Scientist: The target is a DUF3331 domain-containing protein from Burkholderiaceae. Its site consists of strands and nearby loops, and a 94-residue minibinder pairs its second strand with one of those strands.

Target sequence: MTRRGASCGRDVKPPLAARSPHLKVSLIERTTSSTVTIAWRDPTSCFYGAQIWRAANAKVSGVCALSGQRIRRGDRIFHPHRSKPAPVNARAMILESALNEIEPLQTCLV

Starting binder: MEFELNMNFTAKKMSEKFVAEEMARSRREIKRLDPNNKKLLLSMGYEPKPDGFVVPYYALIESKKALEKHGKLFKKRMESKGLKVISMEVEPEQ

Predicted starting complex, target first:
Amino acid sequence: MTRRGASCGRDVKPPLAARSPHLKVSLIERTTSSTVTIAWRDPTSCFYGAQIWRAANAKVSGVCALSGQRIRRGDRIFHPHRSKPAPVNARAMILESALNEIEPLQTCLV
Amino acid sequence: MEFELNMNFTAKKMSEKFVAEEMARSRREIKRLDPNNKKLLLSMGYEPKPDGFVVPYYALIESKKALEKHGKLFKKRMESKGLKVISMEVEPEQ
């Protein structure tokens, strides 16, 4: 974690940066064993009130958007569903282990 | 088999409250259109642009017919609130 400030989406170098201090990431729901719903709030770039994330093995190294821990290639992670067009945070990753340590925000009976 | 709806809109104004209310309304509408649907994935957000926002919307359910009907109703609802549709597609997942 070094020198760059909070940023998402700008001419920001590919995720060599520390996670943004203003980014808020929440687990909404564990939908299936391989799919979760994430709330992603980044005041500088995007808001996704509910965003589908899918399990995968990391294809690149990076930083976990939830915990700030290092991600190595091959790590079990979740990443945003590839919608059309791709979301602003398409390259974000969250460690599966980091998600396993928190509870969903709430369940609404609607 | 599951089907995906991808819609994108532009909007002049947007808020977290608007997104939350519309997602709740969509959950109720989908349940009404297909009471037997067992799988629902739903996503909505907004991305700032120089003169407004882009608003992506995603839904996945088990019934193509219900999803197409939902898409038409959702489009009309968003348009009535001042959003403009950029794109709308319903496809089989994968």

Colleague: All the structures and outcomes here are computed, with no measurements behind them.

Scientist: The first round is Glu91Gln, at a binder residue that forms a salt bridge with target Lys84. Gain, loss or no change?

Colleague: No real change in predicted binding. Gln91 has no lasting contact with the target, so the bridge seems dispensable. The start remains the best design so far, and each round builds on whichever design holds that place.

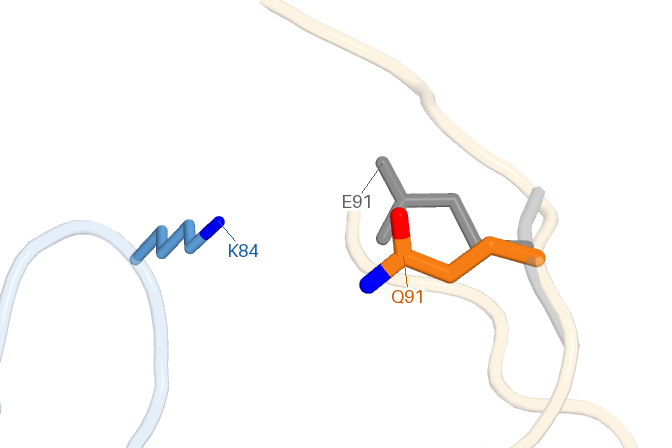
Glu91Gln beside target Lys84, with the old side chain gray, the new one orange and the target blue. These views use one predicted model apiece and draw its polar contacts as dashes; a bond that most other predictions lack is treated as absent in the text.

Scientist: Binder Ser43 hydrogen-bonds to the backbone of target Ala50, while binder Glu47 hydrogen-bonds to target Tyr48 and rests against it and Val88. Does Ser43Tyr/Glu47Leu bind better?

Colleague: No, it is predicted to bind far worse. No reliable binding arrangement emerges, and the two changes' effects can't be separated.

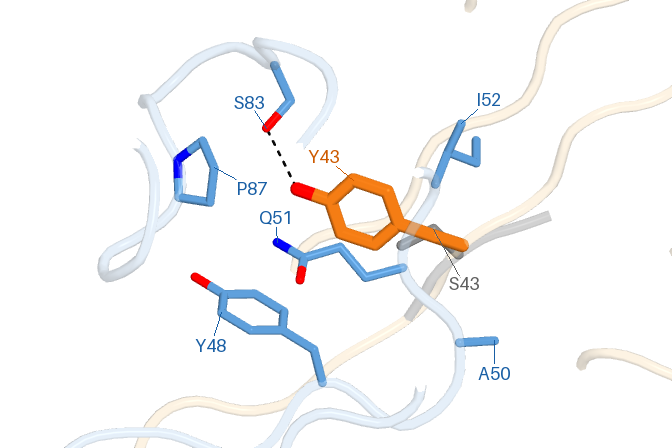
Ser43Tyr with target Ala50, Gln51 and Ile52.

Scientist: Would I regret ordering Ser43Glu, which replaces only the serine bonded to target Ala50?

Colleague: Probably, as modelled binding gets much worse. The binder's placement is uncertain, so contacts can't explain it, though a negative charge may be unwelcome here.

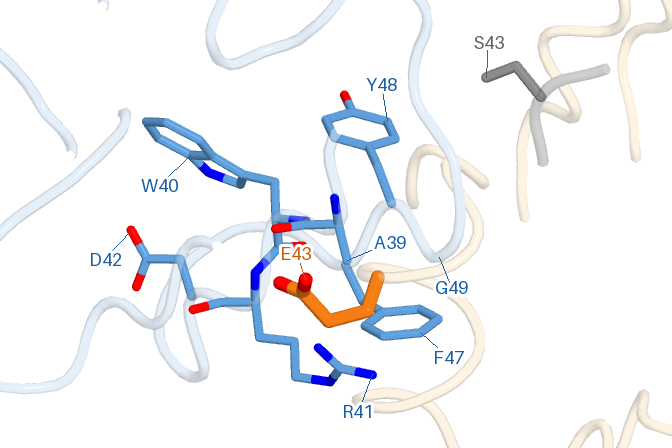
Ser43Glu laid onto the earlier design's pose, with target Arg41, Phe47, Tyr48 and Gly49.

Scientist: Glu47Gly removes the side chain that meets target Tyr48 and Val88. Tell me what it does to affinity.

Colleague: It sharply lowers predicted affinity, leaving no convincing complex. Both the missing side chain and glycine's flexibility within a strand could contribute.

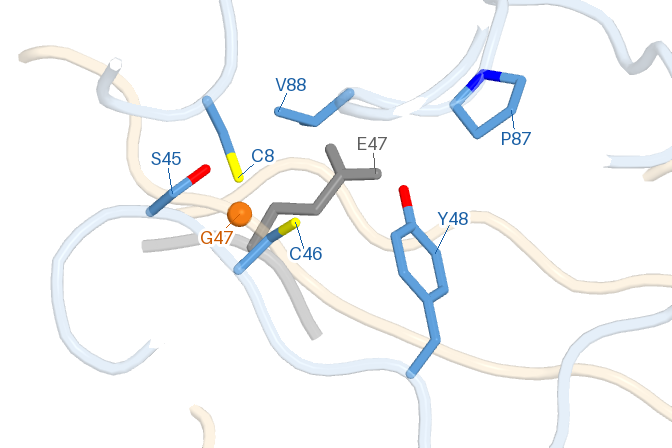
Glu47Gly with target Tyr48, Pro87 and Val88.

Scientist: Binder Tyr46 pairs backbones with target Phe47 and also packs against it. How would you label Tyr46Asp: gain, loss or neutral?

Colleague: A predicted loss, with no dependable structure to inspect. Aspartate is a poor strand former, and its charge may suit an aromatic neighbour badly.

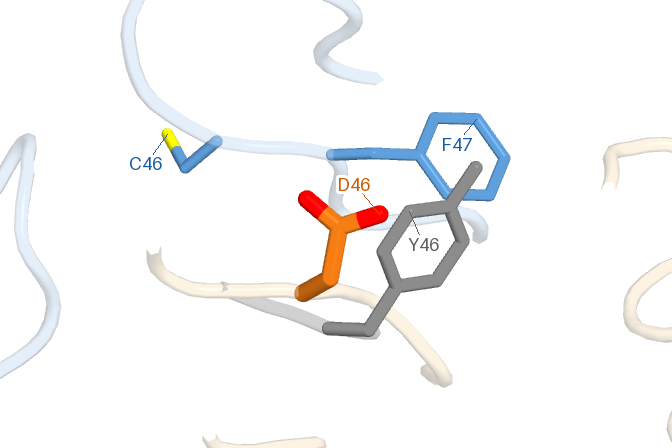
Tyr46Asp with target Cys46 and Phe47.

Scientist: Binder Pro48 sits against target Ser45. Gain, loss or no change from Pro48Lys?

Colleague: A large predicted gain, and it is carried forward. Lys48 still touches target Ser45, now shares a backbone hydrogen bond with it, and also bonds to the backbone of target Pro43. Proline has no amide hydrogen to donate, so replacing it probably lets the strand pairing extend.

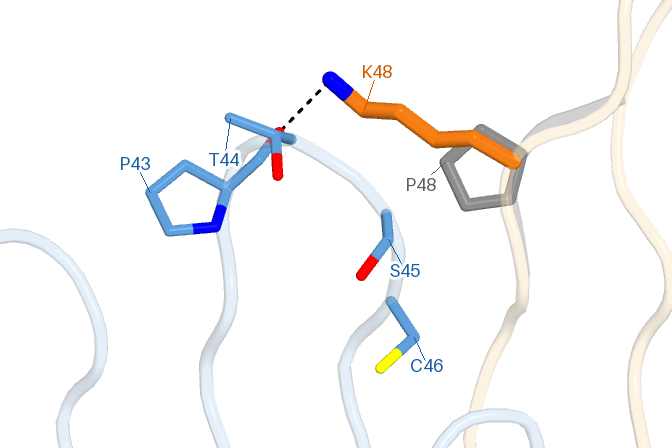
Pro48Lys with target Pro43, Thr44, Ser45 and Cys46.

Scientist: Binder Leu41 lies against target Thr31 and Ile52. Does Leu41Ala improve binding?

Colleague: No, computed binding is worse. Alanine keeps the contact with target Ile52 but no longer reaches Thr31, suggesting that leucine's nonpolar bulk usefully covers this patch.

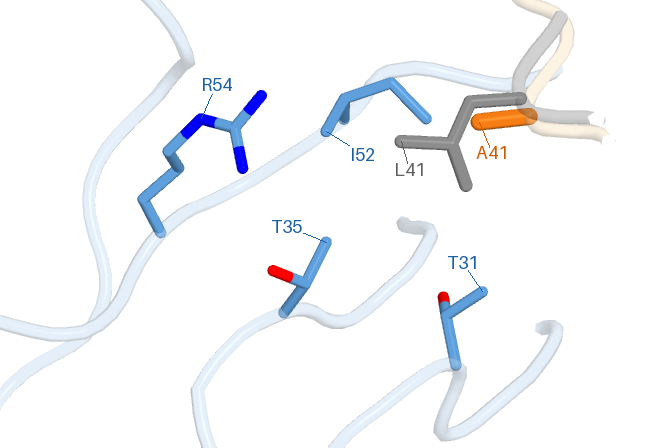
Leu41Ala with target Thr31, Thr35 and Ile52.

Scientist: Ser43Tyr/Glu47His replaces the binder's partners for target Ala50, Tyr48 and Val88. Is that an order I'd regret?

Colleague: Probably, since it is expected to bind far worse. The binder can't be placed with confidence, and either change, or both, could be responsible.

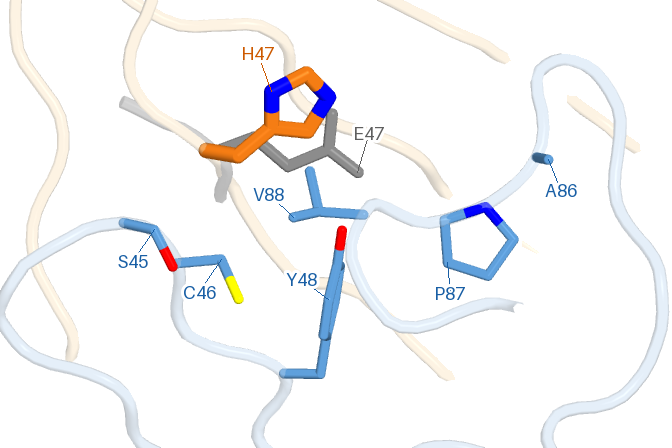
Glu47His with target Tyr48, Pro87 and Val88.

Scientist: Glu47Asp shortens the acidic side chain touching target Tyr48 and Val88. What happens to affinity?

Colleague: Predicted affinity falls steeply. Asp47 still hydrogen-bonds to target Tyr48 but loses the packing against both residues. Charge and a hydrogen bond apparently aren't enough without glutamate's extra carbon.

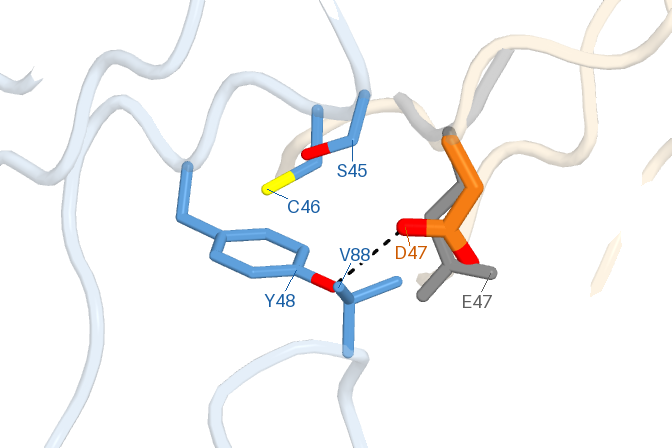
Glu47Asp with target Tyr48 and Val88, the old binder laid onto the new pose.

Scientist: On the binder's first helix, Glu16 forms a salt bridge with target Arg41 and leans on it and Phe47. Which label does Glu16Met get?

Colleague: A large predicted loss. Methionine touches both residues but can't form the salt bridge, which points to the charge pairing as the valuable part.

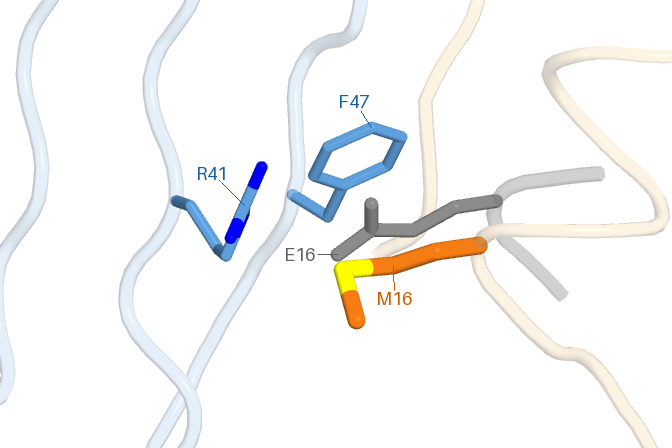
Glu16Met with target Arg41 and Phe47.

Scientist: Glu47Met puts a nonpolar chain where glutamate meets target Tyr48 and Val88. Gain, loss or no change?

Colleague: A heavy loss in modelled binding. Met47 keeps only target Val88, and binder Met44 loses its backbone hydrogen bond to target Ala50. The position seems to need glutamate's polar tip as well as its length.

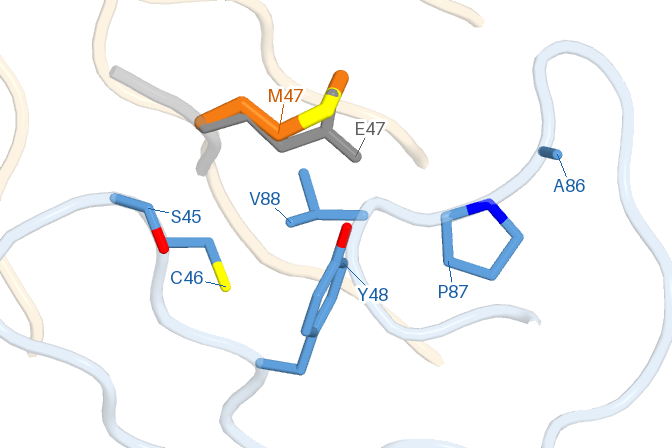
Glu47Met with target Cys46, Tyr48 and Val88.

Scientist: Binder Met23 touches target Ala50, and binder Tyr46 pairs with target Phe47. Does Met23Lys/Tyr46Phe bind better?

Colleague: No, the prediction is far worse. Both positions keep their contacts, but the backbone bond from binder Met44 to target Ala50 disappears. Partly burying lysine's charge could be costly, although this round isolates neither change.

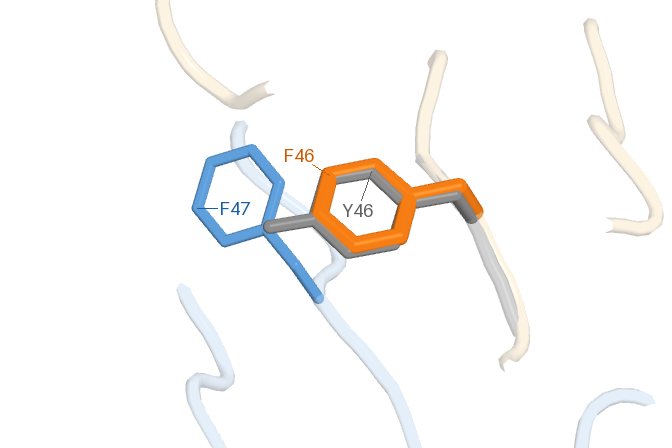
Tyr46Phe with target Phe47.

Scientist: Binder Glu93, in a loop, forms a salt bridge with target Arg54, while binder Glu47 holds target Tyr48 and Val88. Would I regret Glu47Lys/Glu93Ile?

Colleague: Probably. Predicted binding drops greatly, with no trustworthy arrangement of the chains. Earlier rounds suggest that losing Glu47 could suffice, so the worth of Glu93 remains unknown.

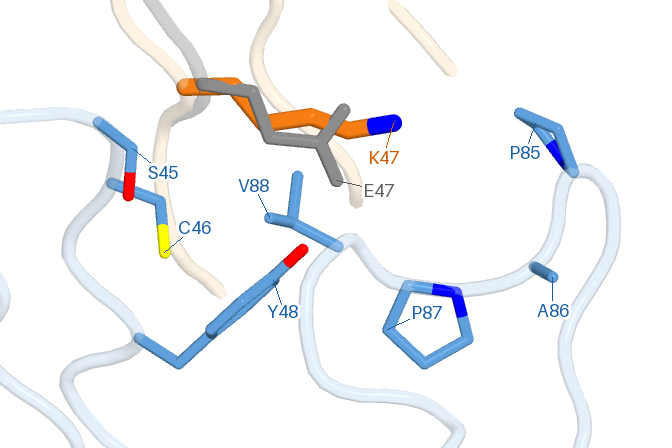
Glu47Lys with target Tyr48, Pro87 and Val88.

Scientist: Ser43Gln lengthens the residue bonded to the backbone of target Ala50. What does it do to affinity?

Colleague: It raises predicted affinity, and joins Lys48 in the best design so far. Gln43 lies against target Ala50 and Gln51 and hydrogen-bonds to the backbone of Ile52. Binder Glu91 also regains its bridge to target Lys84. A long, neutral amide can donate a hydrogen bond where glutamate can't, which may explain their different results, though glutamate was tried without Lys48.

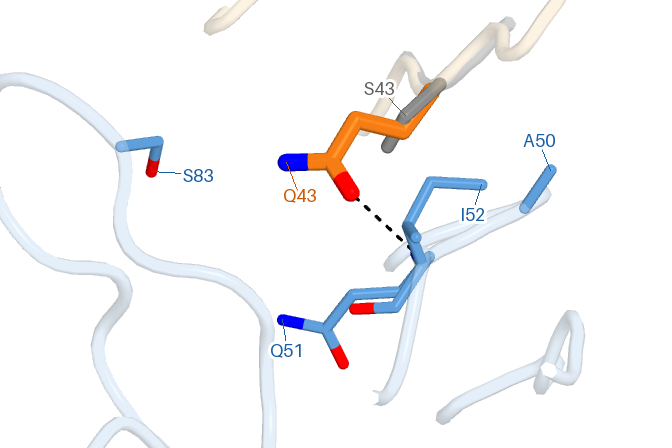
Ser43Gln with target Ala50, Gln51 and Ile52.

Scientist: In the binder's first helix, Ala20 has no persistent contact, and Met23 touches target Ala50. Is Ala20Asn/Met23Leu a gain, a loss or neutral?

Colleague: A predicted gain, and both changes are kept. Asn20 grazes target Phe47 and Gly49, while Leu23 covers target Gly49 and Ala50. The helix may fit more snugly over these small residues, but neither change can take the credit alone.

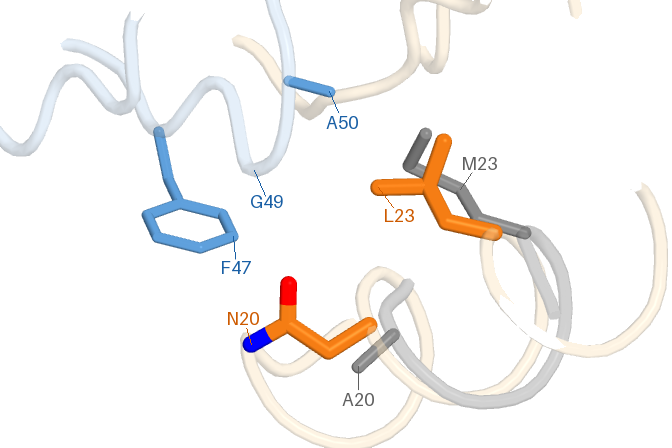
Ala20Asn/Met23Leu with target Phe47, Gly49 and Ala50.

Scientist: Binder Leu42 only brushes target Ala50 and Ile52. Gain, loss or no change from Leu42Gly?

Colleague: A loss in computed binding. Gly42 makes the same faint contacts, so they don't explain it. Glycine may loosen the strand or the binder's own packing.

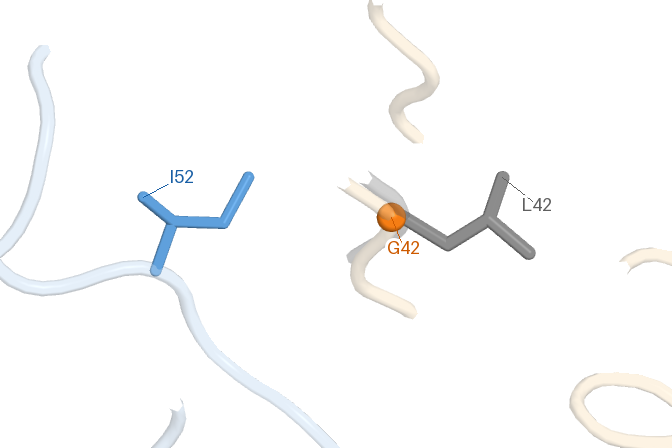
Leu42Gly with target Ile52.

Scientist: Tyr46Met replaces the ring lying against target Phe47. Does binding improve?

Colleague: No, predicted binding stays about the same, so Tyr46 stays. Met46 preserves the backbone bond and the packing, and binder Asn20 settles against target Phe47. An aromatic ring appears optional here.

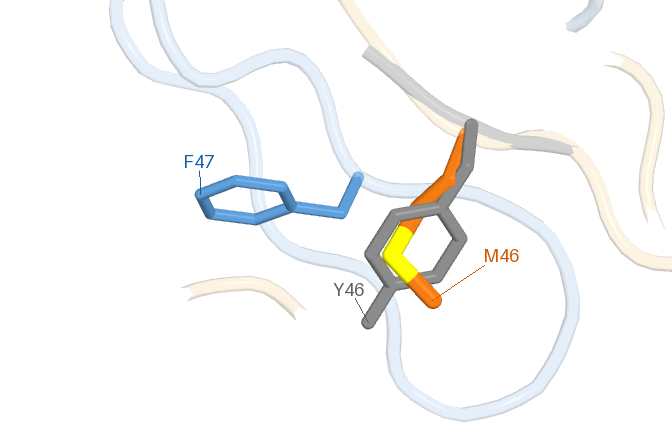
Tyr46Met with target Phe47.

Scientist: Binder Arg27 has no stable contact, while binder Lys48 bonds to the backbones of target Pro43 and Ser45. Would I regret Arg27Lys/Lys48Ile?

Colleague: Not really. Expected binding is about level, and the pair isn't adopted. Lys27 makes no stable contact either. Ile48 loses the bond to target Pro43 but rests on Thr44 and Ser45 and keeps the backbone bond to Ser45. That fits the idea that this position's backbone matters more than its charge.

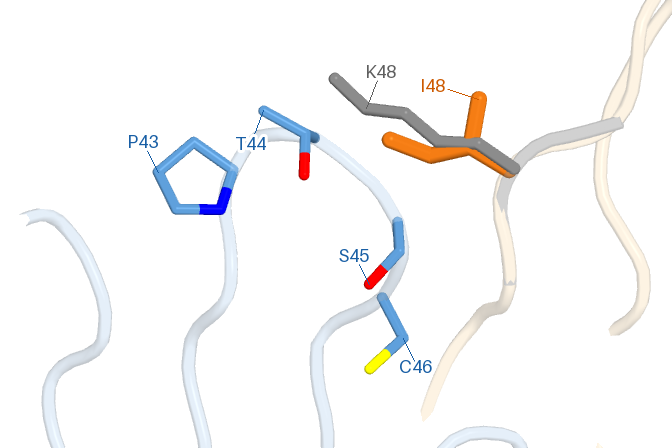
Lys48Ile with target Pro43, Thr44 and Ser45.

Scientist: Which design ranks best overall?

Colleague: The one carrying Ala20Asn/Met23Leu/Ser43Gln/Pro48Lys. It is predicted to bind far better than the start, with a confidently modelled interface.

Its sequence: MEFELNMNFTAKKMSEKFVNEELARSRREIKRLDPNNKKLLLQMGYEKKPDGFVVPYYALIESKKALEKHGKLFKKRMESKGLKVISMEVEPEQ

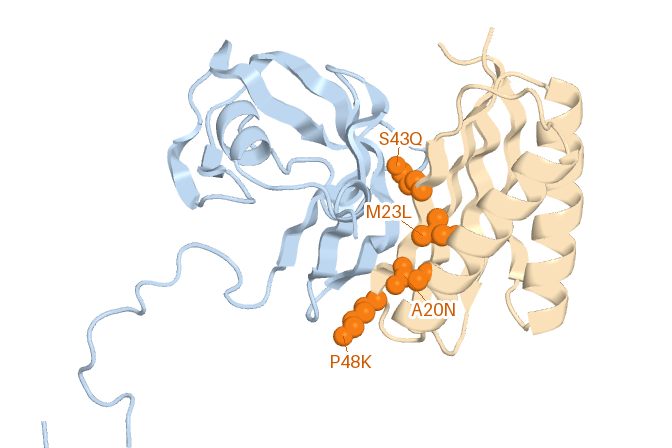
The whole final complex, with the target pale blue, the binder pale orange and the side chains that differ from the start as orange spheres.

Scientist: So what does this target want from a binder?

Colleague: The predictions favor a strand that pairs through binder positions 44, 46 and 48 with the backbone of target Gly49 and Ala50, Phe47, and Ser45 respectively. Position 48 seems to need a free backbone amide, which lysine and isoleucine both supply, and position 46 a sizeable packing side chain such as tyrosine or methionine.

Among side chains, they favor binder Glu47 for both bonding and packing at target Tyr48, and binder Glu16 opposite target Arg41. They also prefer the bulk of binder Leu41 over target Thr31 and Ile52, binder Gln43 reaching the backbone of target Ile52, and binder Asn20 with Leu23 over the target's strand. The salt bridge from binder Glu91 appears to matter little.

They argue against replacing the binder's Glu47, even with aspartate, or removing the charge at 16. They also disfavor acidic residues at 43 or 46, alanine at 41, glycine at 42 and proline at 48.